# Designing a minibinder for a GntR-family regulator

The target is a GntR-family transcriptional regulator from Paenibacillus aquistagni, possibly just one domain of the protein.

Target sequence: MFVPIQVDENSTEPMYAQIENQLRALILSGRVETGTLLPSIREFASQLQCSIITVRRVYQDLENEGLLRTKQGTGTFVAEVEQGEKDQYREKAVEDALRIAVQAALQMKLRKQEFKELVDRVIQENWSDEGGGER

Starting binder, a helical protein of 81 residues: SSPYAELNRPFFNNVDRAIRRGNLDAAERLIDGFDDDLRYAAEELDGDEDDEDFREYIASSQREVAAYRARVRRLKRLQAQ

Predicted structure:
């Protein structure tokens, strides 16, 4: 199985943290589904060009968080995660991105109304109105 | 010629690449991170007698870390003059 994780060797964030944060996001967003069999520690370490110890740490940390489950002799699987937890993660992820956008606007000295107008324009340019009709 | 060296080859290929590019800070961060992961794993093994091979892997890997760390530190001193 191929898992779309990117490791940046120039980052000051530890390698295990980069991997586990991305894998956690994939699980909670639903991009890697409940019950998916993950690569073996050796396979994943080879794919990521990192040590088996690093992958072992990632799998242990996520298992301790309840996101993975290991069956001896079979491998490590994505655990069943309640839909409420996935929904909360999705909302938080959007909120965090909005906080970043607000901070950028403040750094560029946009006034609040100017920022709101920009947000409305970006929404209009990118958001499909297929299910709503609200403007 | 450690029987465990092959298990670490993908990781140390990364370190070697950083060294070849002259990015010794990245090489040192990779080595330090691996060392931290080894210590984390060692703490998890306290009291587990069935993991003799894994303890030997950790010990062997710690020796590799020491050798690589010394090499990178020497290269950094030469670069700084």
């Amino acid at each position: 199985m191929f898992v779309p994780i990117q490791v940046d060797e120039n980052s000051t964030e530890p390698m295990y943290a980069q991997i586990e944060n991305q894998l956690r996001a994939l699980i909670l967003s639903g991009r890697v589904e409940t019950g998916t069999l993950l690569p073996s520690i050796r396979e994943f370490a080879s794919q990521l060009q990192c040590s088996i110890i690093t992958v072992r740490r990632v799998y242990q940390d996520l298992e301790n968080e309840g996101l993975l489950r290991t069956k001896q002799g079979t491998g490590t699987f994505v655990a069943e995660v309640e839909q409420g937890e996935k929904d909360q993660y999705r909302e938080k992820a959007v909120e965090d991105a909005l906080r970043i956008a607000v901070q950028a606007a403040l750094q560029m000295k946009l006034r609040k109304q100017e920022f709101k107008e920009l947000v409305d324009r970006v929404i209009q340019e990118n958001w499909s109105d297929e299910g709503g009709g609200e403007r | 010629s450690s029987p465990y060296a092959e298990l670490n080859r993908p990781f140390f290929n990364n370190v070697d690449r950083a060294i070849r590019r002259g990015n010794l800070d990245a090489a040192e961060r990779l080595i330090d991170g691996f060392d931290d992961d080894l210590r984390y794993a060692a703490e998890e093994l306290d009291g587990d007698e069935d993991d003799e091979d894994f303890r030997e892997y950790i010990a062997s890997s710690q020796r590799e870390v020491a050798a690589y760390r010394a090499r990178v530190r020497r290269l950094k001193r030469l670069q700084a003059q």

The site on the target includes a polar loop around Glu9 and Asn10, a turn from Gln49 to Ser51, and a helix bearing Ile52, Ile53, Thr54 and Arg57. All structures and effects on binding described here are computed, not measured. Each variant is made from the incumbent, the best design so far, and compared with it. Changes always refer to binder residues.

## Beside the target's isoleucines

What does Leu38Phe + Tyr57Thr do to the starting design?

The pair is predicted to be neutral and is not kept. In the binder's second helix, Leu38 rests against the target's Ile53, which Phe38 only grazes. In the third helix, Tyr57 covers the target's Ile52 and Ile53, while the shorter threonine has no lasting contact. New contacts from the binder's Leu7 and Asn8 may offset these losses.

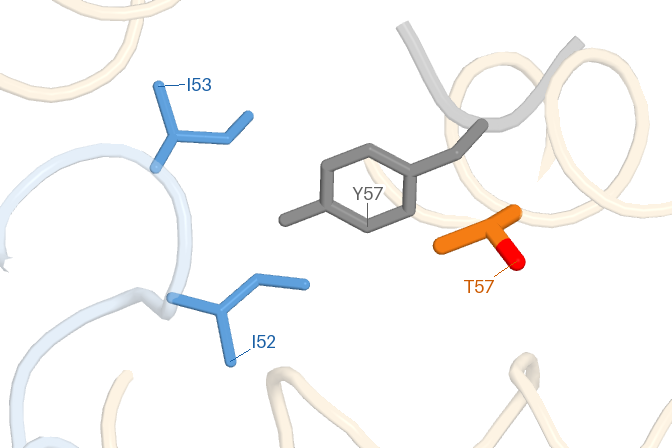
Tyr57Thr near the target's Ile52 and Ile53, with the old side chain in gray, the new one in orange and target residues in blue. Throughout, dashed lines are the polar contacts of just the one model drawn; some don't hold up in repeat predictions, and the text doesn't count them.

## Along the Glu9 loop

How does Ala18Leu, in the first helix, fare?

It is expected to enhance affinity and becomes the incumbent. Alanine makes no steady contact, but leucine reaches the target's Glu9, even as the binder's Leu30 lets go of it. Glutamate has a nonpolar stem beneath its charged tip, and covering that stem may explain the gain.

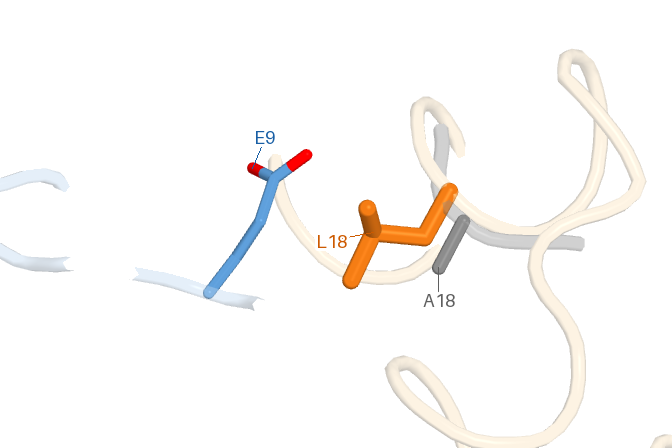
Ala18Leu beside the target's Glu9.

What about Arg29Tyr + Leu30Tyr in the second helix?

Predicted affinity is about the same, so the incumbent stays. Arg29 only brushes the loop in this model, whereas Tyr29 lies against the target's Glu9 and Met15 and hydrogen-bonds to Gln18 and the backbone of Glu13 and Met15. Tyr30 keeps leucine's contact with Met15 and adds Glu9. However, the binder's Pro10 and Asn14 lose contacts with the target's Gln49, so one end of the interface may gain at the other's expense.

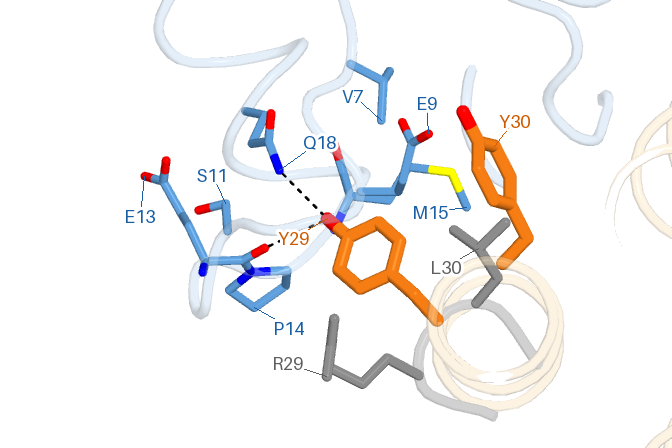
Arg29Tyr + Leu30Tyr among target residues including Glu9, Glu13, Met15 and Gln18.

And Ala26Leu, in the same helix?

This variant is a much poorer predicted binder and is set aside. Leucine presses against the target's Glu9 and Asn10, which alanine scarcely reaches. Meanwhile, the binder's Leu18 loses Glu9 and its Asn14 loses Gln49. The extra bulk probably props the surfaces apart.

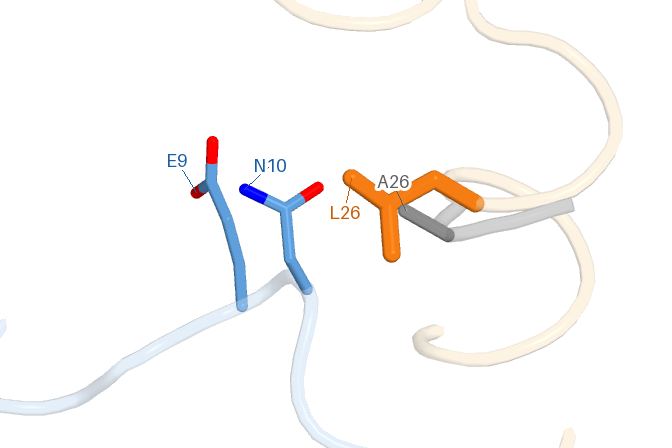
Ala26Leu next to the target's Glu9 and Asn10.

## Around Arg57 and Gln49

What follows from Phe34Met + Tyr40His, both in the second helix?

The result is a better predicted binder and the new incumbent. Methionine sits against the target's Ser51, as phenylalanine did. Histidine retains tyrosine's contact with the target's Arg57 but gives up its hydrogen bond to Asp61. The contacts do not explain the improvement, and neither change can be credited alone.

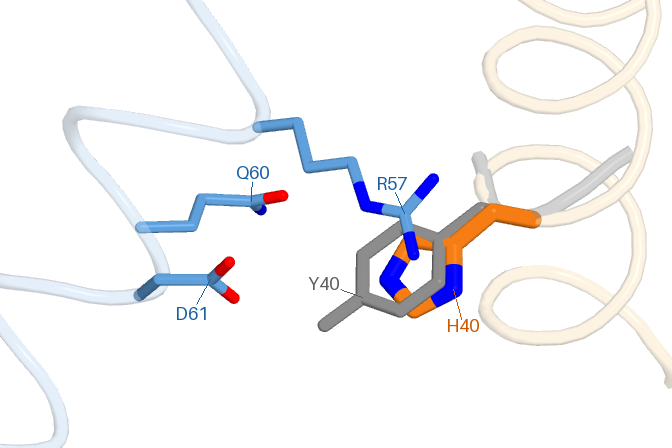
Tyr40His near the target's Arg57, Gln60 and Asp61.

How does Asn14Ala + Asp36Glu compare?

It is expected to reduce affinity sharply and is dropped. The amide of Asn14, in the first helix, hydrogen-bonds to the backbone of the target's Gln49, which alanine's methyl group cannot do. Asp36, in the second, forms a salt bridge with the target's Arg57 that the longer glutamate does not preserve despite its equal charge. Either loss could be responsible.

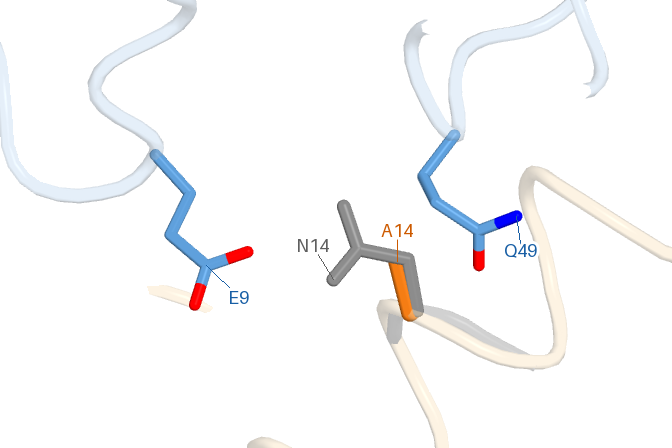
Asn14Ala near the target's Glu9 and Gln49.

What is the effect of Arg17Glu + Asp37Gly?

The combination is predicted to be strongly deleterious, leaving the incumbent in place. Arg17, in the first helix, loses its salt bridge to the target's Glu9 and now carries a like charge. Asp37, in the second, lies against the target's Ile53 and Thr54, hydrogen-bonds to Thr54 and pairs with Arg57. Glycine retains only a faint touch on Ile53 and may also loosen the helix.

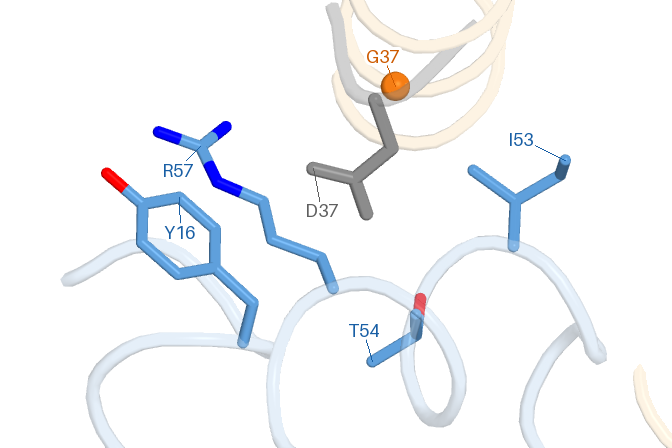
Asp37Gly opposite the target's Tyr16, Ile53, Thr54 and Arg57.

## The Cys50 turn and the rim of the site

What happens with Phe11Ile + Tyr57Arg?

Predicted affinity falls steeply, and the variant is discarded. In the incumbent, Phe11 of the first helix covers the target's Cys50 and Ser51, while Tyr57 covers Ile52 and Ile53. The variant cannot be placed reliably on the target, so its contacts are unknown. Isoleucine's branched shape or arginine's charge beside nonpolar residues could be at fault.

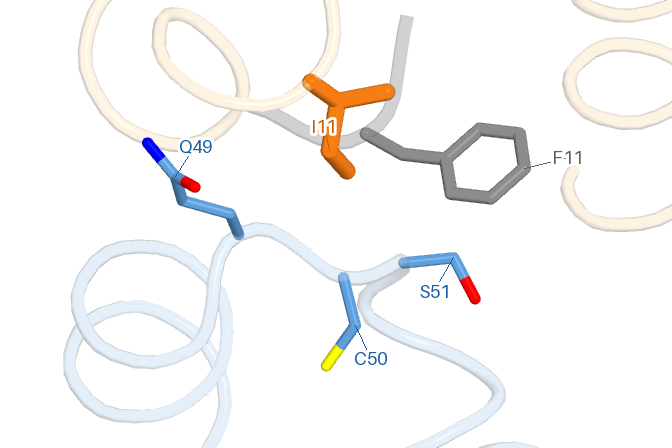
Phe11Ile by the target's Gln49, Cys50 and Ser51.

How does the design respond to Arg17Gln + Arg29Leu?

This pair is predicted to be neutral and is not adopted. Gln17 gives up the salt bridge to the target's Glu9. Leu29 still touches the target's Asn10 but cannot make the hydrogen bonds that Arg29 now forms with the loop backbone. New contacts with Glu9 from the binder's Asn14 and Leu30 may compensate. Neither arginine appears essential, which suggests that the earlier Arg17Glu + Asp37Gly penalty came from charge reversal or the loss of Asp37.

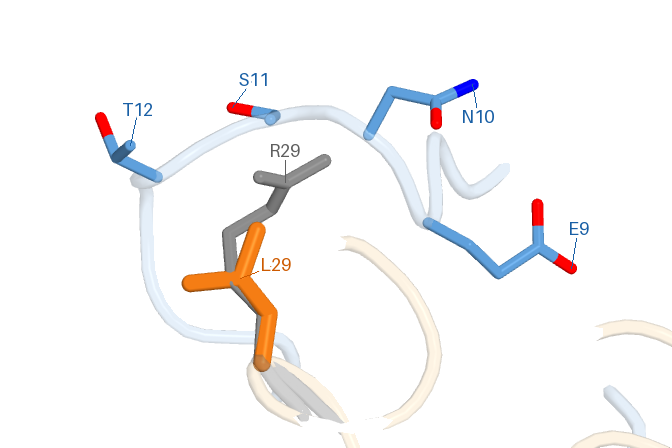
Arg29Leu along the target's Glu9, Asn10, Ser11 and Thr12.

What does Asp50Pro do in the loop between the second and third helices?

It leaves predicted affinity essentially unchanged and is not kept. Neither side chain engages the target steadily, and the loop seems to accommodate proline's rigid ring.

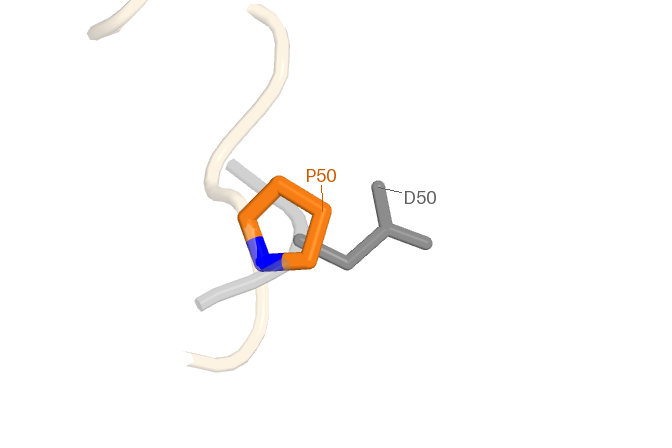
Asp50Pro, with no target residue close enough to be drawn.

What comes of Phe11Lys?

Lysine is expected to reduce affinity greatly, and the incumbent stands. Phenylalanine's ring lies over the target's Cys50 and Ser51, but with lysine no dependable binding arrangement emerges. Burying a charge against this uncharged patch is probably costly.

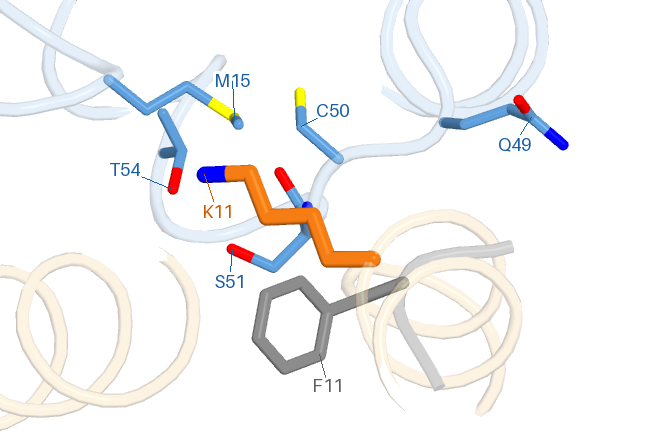
Phe11Lys laid onto the earlier design's pose, near the target's Met15, Gln49, Cys50, Ser51 and Thr54.

How does Asn23Tyr + His40Asn turn out?

It is a far poorer predicted binder and goes no further. Asn23, in the loop after the first helix, hydrogen-bonds to the target's Asn10, whereas tyrosine finds no stable partner. Asn40 hardly reaches the target's Arg57, against which histidine's ring rests. The binder's Leu18 also loses Glu9. Both ends of the interface seem to suffer, and their shares cannot be separated.

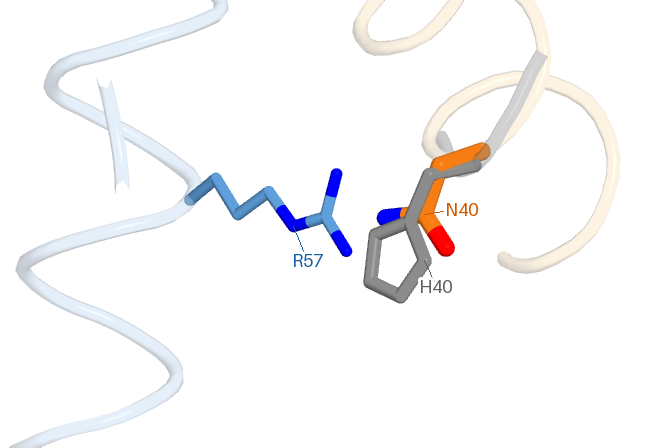
His40Asn beside the target's Arg57.

And Phe11Tyr, which adds a hydroxyl group?

The change is predicted to be severely deleterious and is not retained. Tyrosine still covers the target's Cys50 and Ser51 and also reaches Met15. Yet the binder's Leu30 loses Met15, and its Asn14 no longer nestles against Gln49. The hydroxyl may crowd its neighbors or be buried without a partner.

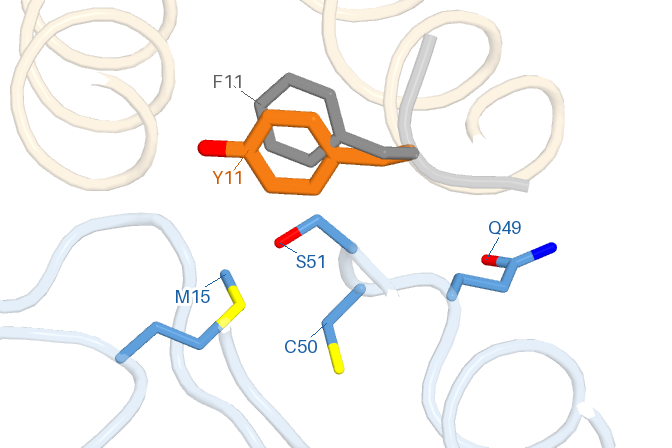
Phe11Tyr among the target's Met15, Gln49, Cys50 and Ser51.

What does Arg29Pro bring?

A large drop in affinity is predicted, so arginine stays. Arg29 hydrogen-bonds to the backbone of the target's Glu9, Asn10 and Ser11, while the proline variant has no trustworthy placement. Since variants with tyrosine or leucine here were tolerated, the likely cause is proline's disruption of the second helix.

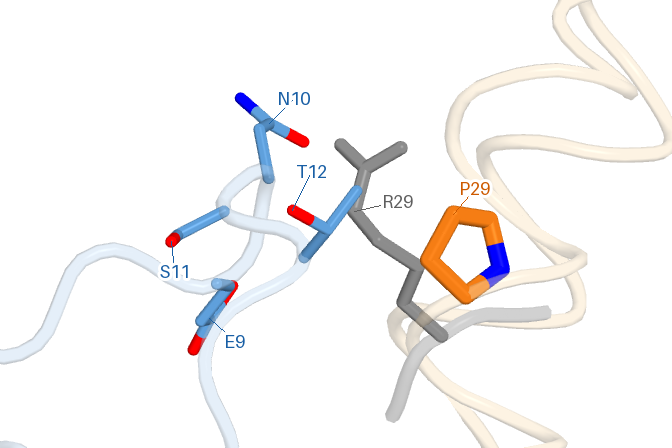
Arg29Pro by the target's Glu9, Asn10, Ser11 and Thr12.

How does Phe11Met + Ser60Phe perform?

The pair is predicted to be beneficial and takes over as the incumbent. Met11 preserves the contacts with the target's Cys50 and Ser51, and the binder's Pro10 regains a contact with Gln49. Position 60, in the third helix, has no steady target contact before or after. Flexible, nonpolar methionine may fit the turn better, or Phe60 may stabilize the binder itself, but neither is tested alone.

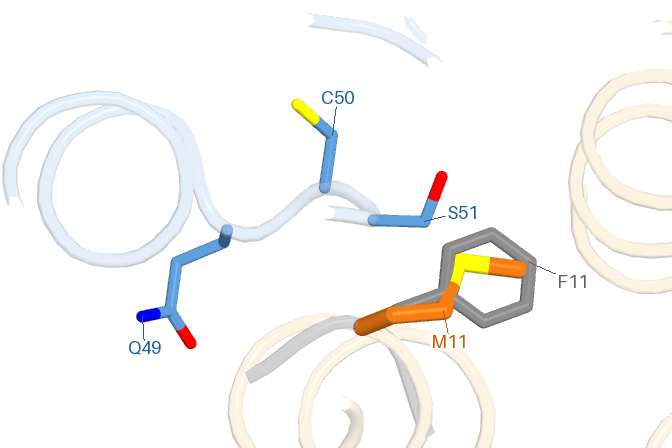
Phe11Met against the target's Gln49, Cys50 and Ser51.

What about Met11Glu?

Glutamate makes a much poorer predicted binder, so methionine remains. In place of methionine's fit against the target's Cys50 and Ser51, the model finds no reliable arrangement. Together with the lysine result, this suggests that the patch disfavors either charge.

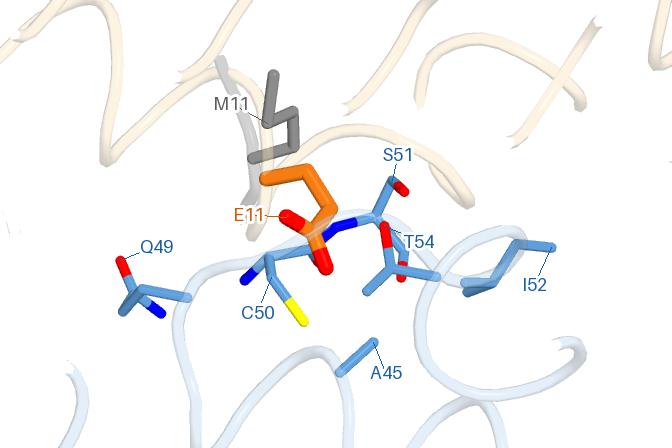
Met11Glu laid onto the earlier design's pose, near target residues including Gln49, Cys50, Ser51 and Ile52.

## Along the binder's second helix

What is the outcome of Leu38Phe + Ala41Ile?

It is expected to reduce affinity substantially and is left behind. Leu38 and Ala41 both meet the target's Ile53, and with both enlarged the binder's position becomes uncertain. Phe38 was tolerated earlier alongside the small Thr57, so crowding by Ile41, or by the two together, is plausible.

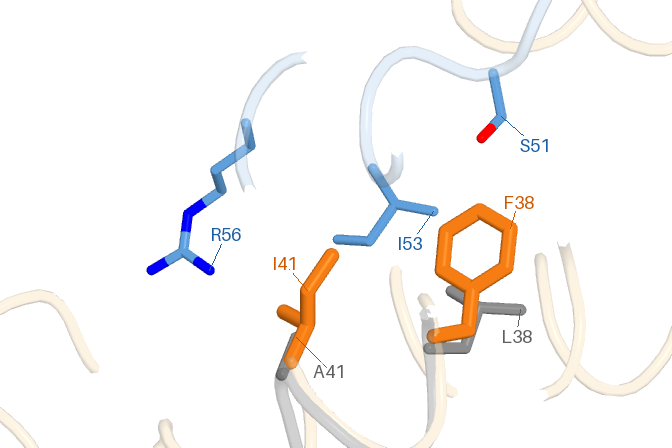
Leu38Phe + Ala41Ile laid onto the earlier design's pose, by the target's Ser51, Ile53 and Arg56.

What does Gly47Arg do at the end of this helix?

It is predicted to be neutral, and the incumbent is unchanged. Neither residue holds a contact with the target, so arginine probably points into solvent.

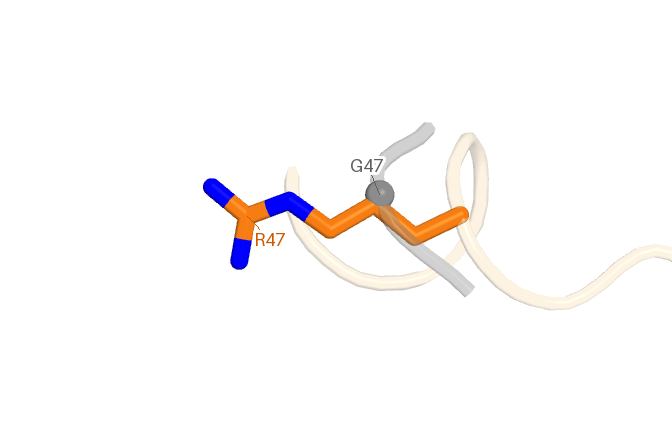
Gly47Arg, with no target residue near enough to be drawn.

## What the target wants from a binder

The best design carries Ala18Leu + Phe34Met + Tyr40His + Phe11Met + Ser60Phe and is a far better predicted binder than the start.

Final sequence: SSPYAELNRPMFNNVDRLIRRGNLDAAERLIDGMDDDLRHAAEELDGDEDDEDFREYIAFSQREVAAYRARVRRLKRLQAQ

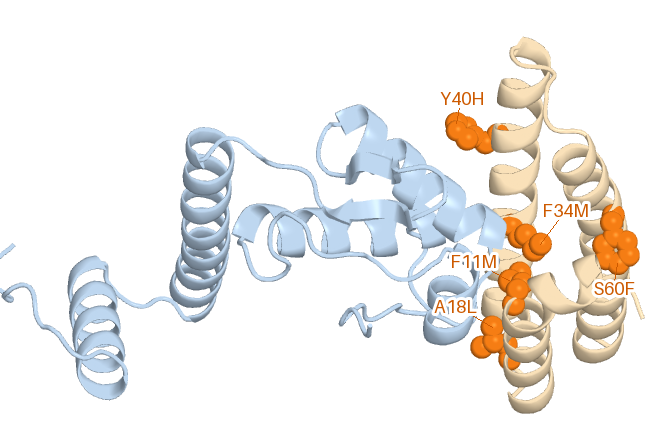
The final complex, with the target in pale blue, the binder in pale orange and side chains that differ from the start as orange spheres.

At binder position 11, the predictions favor methionine or phenylalanine over the target's Cys50 and Ser51, and disfavor a charge or tyrosine's hydroxyl. Met34 also meets Ser51. Around the target's Ile52 and Ile53, they favor a close nonpolar fit, supplied by Leu7, Leu38, Ala41, Phe54 and Tyr57, without enlarging positions 38 and 41 together.

At the target's Glu9 loop, the predictions favor leucine at binder position 18 and a small residue at 26. Positions 17 and 29 allow some variety, but proline at 29 is disfavored, as possibly is a negative charge at 17.

The polar partners that appear worth keeping, though tested only in paired changes, are Asn14 for the target's Gln49 backbone, Asn23 for Asn10, Asp37 for Thr54 and Arg57, and a ring such as His40 against Arg57. Added contacts alone do not secure higher predicted affinity, particularly when they displace ones the binder already makes.